A phenylalanine on a helix of the target, an 8-oxo-dGTP diphosphatase from Alphaproteobacteria, sits where both chains of an antibody Fv meet it.

Target sequence: MKIVGTAIIADKEGRILIGQRPEGKDLAGLWEFPGGKQEAGETVEQCIVREIREELGVCCRVGNFLMSTSKAYPHGEFKLMFYRAELDGTAEPQPLVHQELRWVRPEELAQYAFPPADVEIINFLRGTPEN

Starting Fv: VH: QVQLQESGAELVRPGASVKLSCKASGYDITDDQINWVKQRPGQGLEWIGNIDPFFGIINYNQKFKDKATLTVDKSSNTAYIQLSSPTSEDSAVYYCTRTTPFGLYWGQGTTLTVSA VL: DIQLTQSPALMSASPGEKVTMTCSASSSVSFMYWYQQKPRSSPKPWIYLTSNLASGVPARFSGSGSGTSYSLTISSMEAEDAATYYCQQSKNNRLTFGGGTKLELK

That residue is Phe124, and much of the remaining site lies on strands. Binder residues are marked HC (heavy chain) or LC (light chain), while unmarked residues are the target's. Numbering runs sequentially along each chain, following no antibody scheme. Every structure and binding outcome here is a prediction, with no measurement behind it. Each variant is compared with the working design, the best so far.

## HC position 52

Is HC Asp52→Ile bad news for binding? No, the predicted news is neutral, and the swap is not kept. Both side chains rest against Phe124 from CDR-H2. Isoleucine should suit that ring, but HC Phe55 and HC Ile57 lose touch with it, perhaps cancelling any gain.

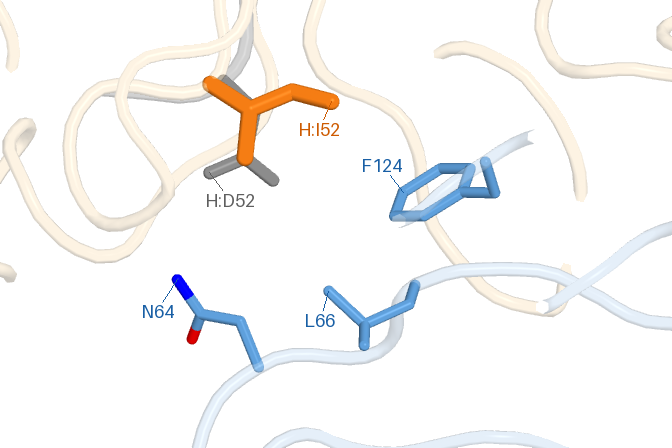
HC Asp52→Ile near Asn64, Leu66 and Phe124, with the old side chain gray, the new one orange and target residues blue. Only one of the repeated predictions is pictured each time, with dashes for its possible hydrogen bonds; the text follows the consensus of the predictions, so the two can differ.

## HC position 33

Which word fits binding with HC Gln33→Ile, stronger or weaker? Weaker, as modelled, so glutamine stays. Isoleucine in CDR-H1 still meets Leu66 and Phe124 but cannot hydrogen-bond to the Leu66 backbone. In these surroundings, that loss may go uncompensated.

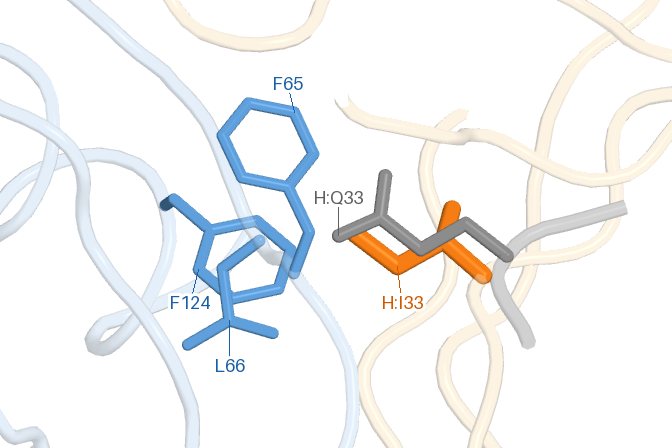
HC Gln33→Ile beside Phe65, Leu66 and Phe124.

## HC 54 and LC 49

Do HC Phe54→Val and LC Leu49→Ile make the association less stable? Yes, it is predicted to be far less stable, and both are dropped. The original phenylalanine lies against Ala10 and Arg84, and the leucine against Lys79 and Met81. The variant cannot be placed reliably on the target, so its contacts offer no explanation.

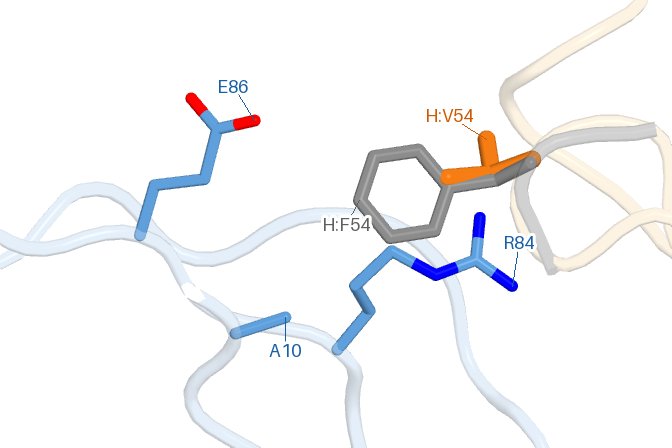
HC Phe54→Val with Ala10, Arg84 and Glu86.

## HC 31 and 53

Would you expect HC Asp31→Tyr with HC Pro53→Leu to destabilise the complex? Yes, it is likely destabilised, and neither is kept. Tyrosine trades a salt bridge with Arg84 for packing and a backbone hydrogen bond to Asn64. Proline only grazes Glu130, and leucine finds no lasting partner. The lost charge pair may matter, though the swaps are not tested separately.

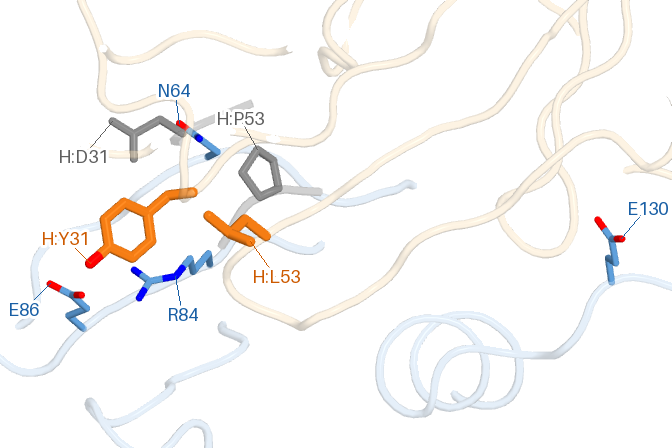
HC Asp31→Tyr and HC Pro53→Leu with Asn64, Arg84, Glu86 and Glu130.

## HC 57 and 101

Is HC Ile57→Ser with HC Pro101→Tyr expected to enhance or reduce affinity? It is expected to reduce it greatly, so the pair is discarded. Serine keeps Gly127 but gives up Phe124 and Leu125, while tyrosine keeps Phe65 and adds Met81. Uncovering the hydrophobic helix could be costly, as could the added bulk in CDR-H3.

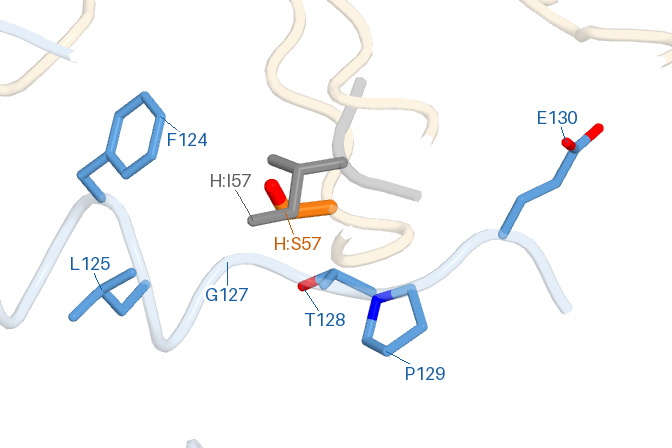
HC Ile57→Ser near Phe124, Leu125 and the stretch from Gly127 to Glu130.

## LC position 92

Is LC Asn92→Ile bad news for binding? Yes, predicted binding suffers, and asparagine stays. A hydrogen bond from this CDR-L3 residue's backbone to Glu120 gives way to simple packing. A greasy side chain is probably a poor neighbour for that carboxylate.

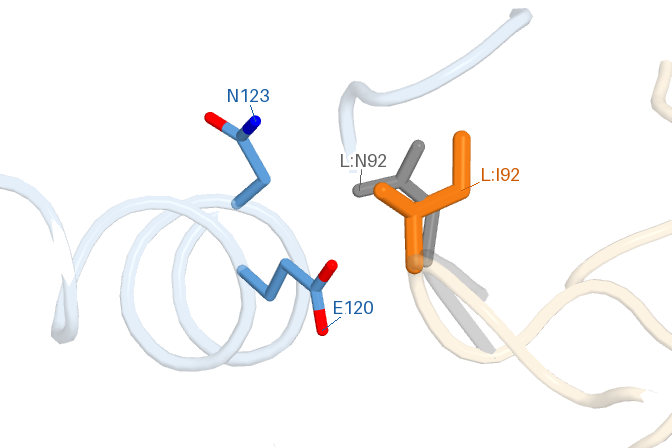
LC Asn92→Ile beside Glu120 and Asn123.

## LC position 93

Is binding with LC Asn93→Gly stronger or weaker? Stronger, as computed, and this becomes the working design. Asparagine leans on Phe124, whereas glycine only brushes it and Met67. Next door, however, LC Lys91 now meets Glu120 and LC Asn92 hydrogen-bonds to Asn123. Removing the side chain may let the loop settle against the helix.

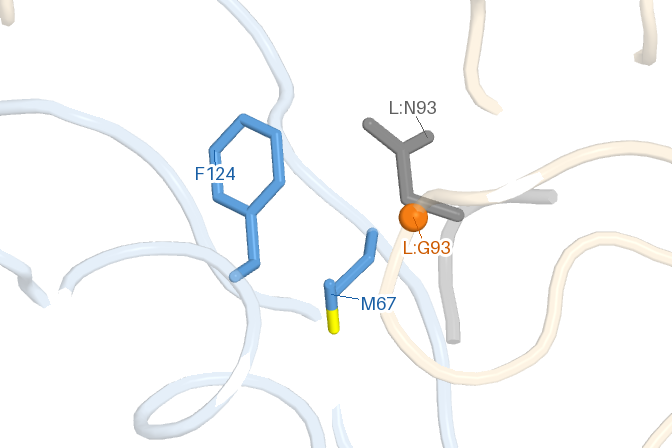
LC Asn93→Gly near Met67 and Phe124.

## HC position 101

Does HC Pro101→Glu make the association less stable? No, modelled stability is about the same, and proline stays. Glutamate keeps the Phe65 contact and hydrogen-bonds to Tyr83, but it also approaches Glu45. Repulsion between the acids may offset the new bond.

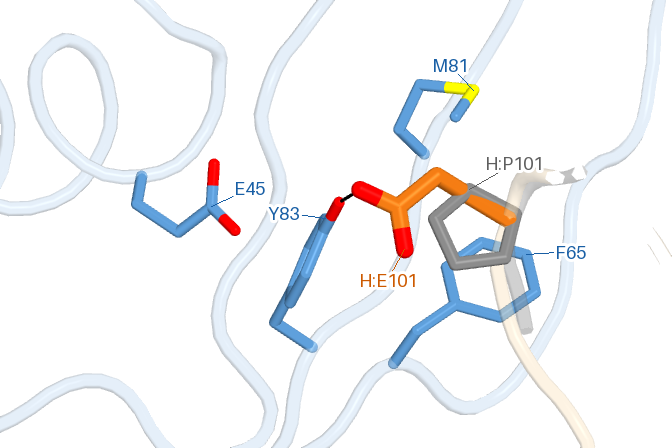
HC Pro101→Glu among Glu45, Phe65, Met81 and Tyr83.

## HC 52 and LC 31

Would you expect HC Asp52→Phe with LC Phe31→Thr to destabilise the complex? No, predicted stability stays about level, and neither is adopted. The new ring reaches Leu66 as well as Phe124. Threonine only skims Ser68 and Lys79, where the old ring covers both along with Met1, Thr69 and Ser70. A gain on one chain may balance a loss on the other.

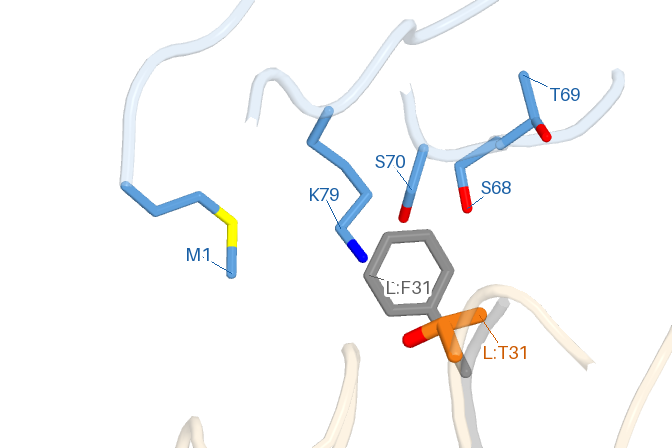
LC Phe31→Thr with Met1, Ser68, Thr69, Ser70 and Lys79.

## HC 31 and LC 93

Should HC Asp31→Phe with LC Gly93→Gln enhance or reduce affinity? A large reduction is expected, so both are dropped. Phenylalanine touches Arg84 but cannot form the salt bridge. Glutamine presses on Met67 and Phe124, and LC Asn92 loses its packing against Asn123. Either change could contribute.

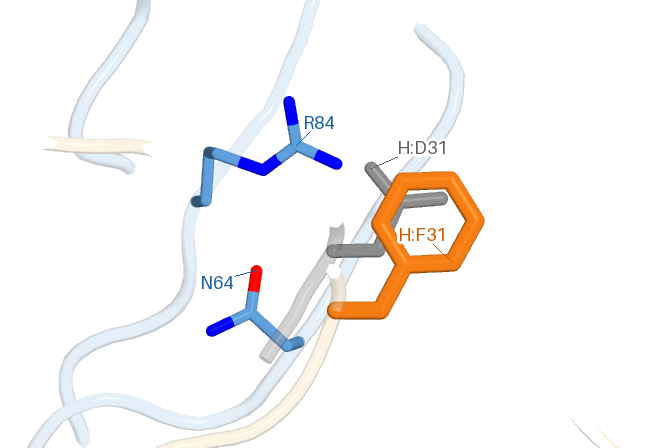
HC Asp31→Phe beside Asn64 and Arg84.

## LC position 31

Is LC Phe31→Tyr bad news for binding? Yes, computed binding suffers, and phenylalanine stays. Tyrosine holds the same strand residues and adds a hydrogen bond to the Thr69 backbone, but it loses Met1, and HC Phe55 leaves Ala10. The contacts do not clearly explain the decline, though stripping water from the hydroxyl may cost more than the bond returns.

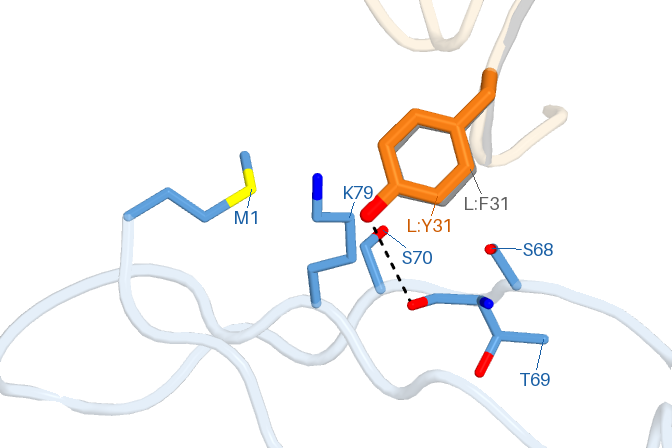
LC Phe31→Tyr with Met1, Ser68, Thr69, Ser70 and Lys79.

## HC 52 and LC 93

Which describes binding with HC Asp52→Glu and LC Gly93→Leu, stronger or weaker? Far weaker, by prediction, and neither is kept. Glutamate stays on Phe124 and gains a hydrogen bond to Asn64. Leucine fills the space by Met67 and Phe124, while LC Asn92 loses its hold on Asn123. This again suggests, without isolating it, that bulk at LC 93 displaces the loop.

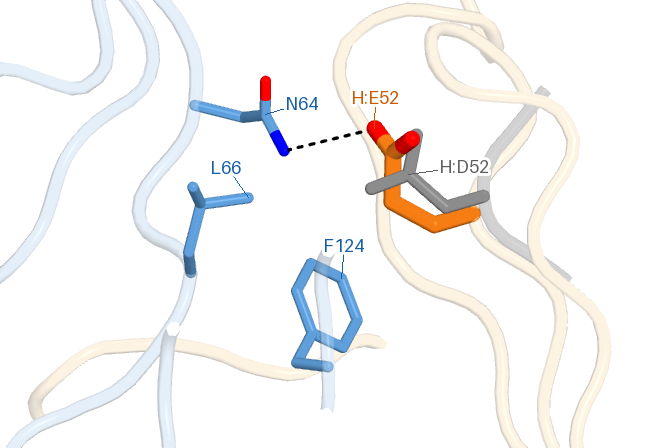
HC Asp52→Glu near Asn64, Leu66 and Phe124.

## LC position 94

Does LC Arg94→Asn make the association less stable? Yes, far less stable in the model, so arginine stays. Arginine only grazes Thr128, asparagine has no steady partner, and HC Ile57 slips off Phe124. Such small changes do not explain so large a drop.

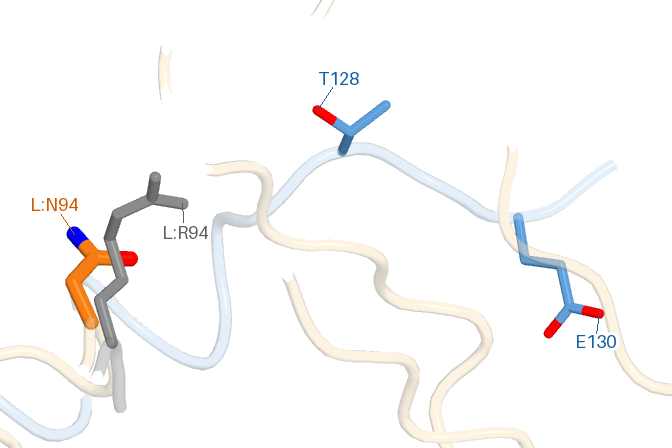
LC Arg94→Asn near Thr128 and Glu130.

## HC 55 and 101

Would you expect HC Phe55→Trp with HC Pro101→Glu to destabilise the complex? No, it is predicted to be stabilised, and both join the working design. Tryptophan keeps the old ring's contacts with Ile8, Ala10, Ile16, Leu66, Arg84 and Leu125. It also reaches Gly14 and Pro106 and hydrogen-bonds to the Gly14 backbone. Glutamate, like proline, lies against Phe65. Since that swap is neutral alone, the larger ring with its NH donor probably supplies the gain.

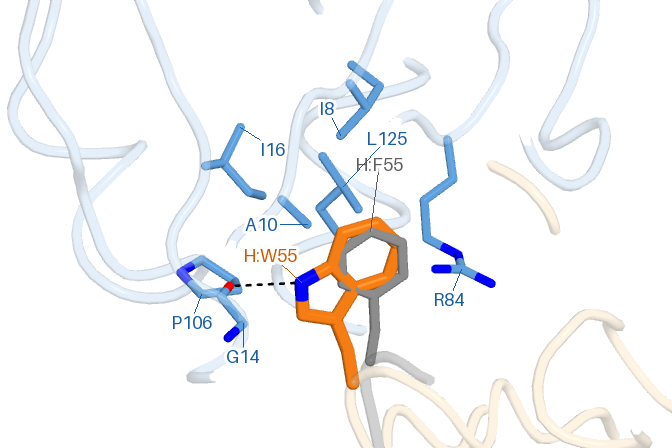
HC Phe55→Trp among Ile8, Ala10, Gly14, Ile16, Arg84, Pro106 and Leu125.

## HC position 52 again

Is HC Asp52→Ile now expected to enhance or reduce affinity? It is expected to do neither, and the working design stands. Isoleucine sits against Phe124, which aspartate now hardly reaches. Nearby contacts with Thr128 rearrange and HC Gln33 loses its packing on Leu66, so gains and losses may cancel.

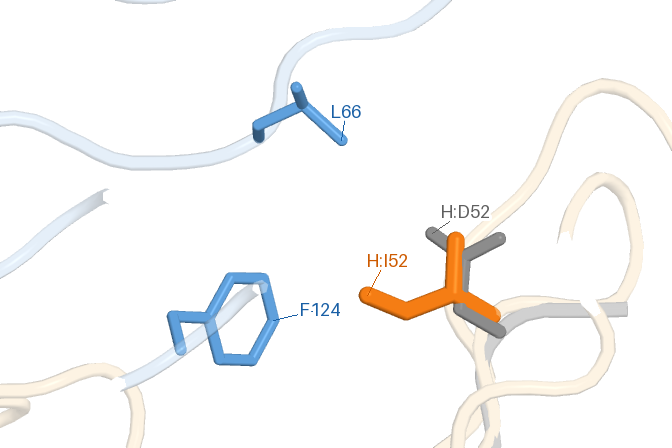
HC Asp52→Ile beside Leu66 and Phe124.

## HC 33 and 52

Are HC Gln33→Ile and HC Asp52→Ile together bad news for binding? No, good news: predicted binding rises, and both are carried forward. The hydrogen bond to the Leu66 backbone goes, but HC Ile33 covers Leu66 and Phe124, and HC Ile52 firms up a faint contact with Phe124. A continuous hydrophobic patch may work where a half-polar one does not. HC Gln33→Ile is tested alone only on the starting design, so the intervening swaps could also matter.

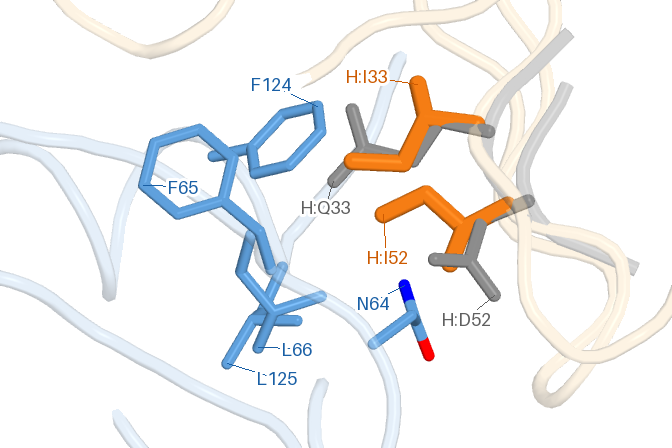
HC Gln33→Ile and HC Asp52→Ile with Asn64, Phe65, Leu66, Phe124 and Leu125.

## HC 54 and LC 92

Is binding with HC Phe54→Leu and LC Asn92→Arg stronger or weaker? Far weaker, as modelled, and both are dropped. Leucine keeps Arg84 but exchanges Ala10 for Gly14, and HC Trp55 loses Ala10 and Arg84. Arginine gains a salt bridge to Glu120 but forfeits the hydrogen bonds to Glu120 and Asn123. The new charge pair apparently cannot repay the combined losses.

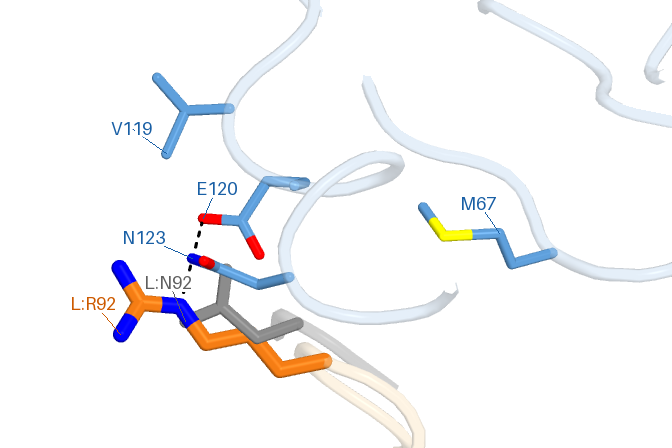
LC Asn92→Arg with Met67, Val119, Glu120 and Asn123.

## What does this target want?

The best design overall carries HC Gln33→Ile, HC Asp52→Ile, HC Phe55→Trp, HC Pro101→Glu and LC Asn93→Gly, and is predicted to bind far better than the start.

Its sequence: VH: QVQLQESGAELVRPGASVKLSCKASGYDITDDIINWVKQRPGQGLEWIGNIIPFWGIINYNQKFKDKATLTVDKSSNTAYIQLSSPTSEDSAVYYCTRTTEFGLYWGQGTTLTVSA VL: DIQLTQSPALMSASPGEKVTMTCSASSSVSFMYWYQQKPRSSPKPWIYLTSNLASGVPARFSGSGSGTSYSLTISSMEAEDAATYYCQQSKNGRLTFGGGTKLELK

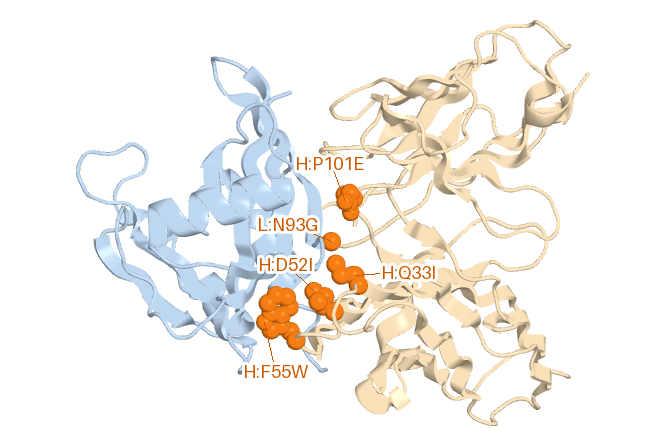
The whole final complex, with the target pale blue, the binder pale orange and side chains that differ from the start as orange spheres.

The predictions favor a hydrophobic centre. Tryptophan at HC 55 covers the patch around Ile8, Ile16 and Leu125 while bonding to the Gly14 backbone, and isoleucines at HC 33 and HC 52 together cover Leu66 and Phe124. They also favor phenylalanine over tyrosine at LC 31, asparagine at LC 92 facing Glu120 and Asn123, glycine at LC 93, and arginine at LC 94 despite its slight contact.

On the less direct evidence of paired swaps, they favor keeping HC Asp31 opposite Arg84, HC Phe54 against Ala10 and Arg84, and HC Ile57 against Leu125. HC 101 accepts proline or glutamate beside Phe65. The changes to avoid appear to be adding bulk at LC 93, breaking the Arg84 salt bridge, shrinking the hydrophobic side chains of CDR-H2, and giving up the hydrogen bonds at LC 92.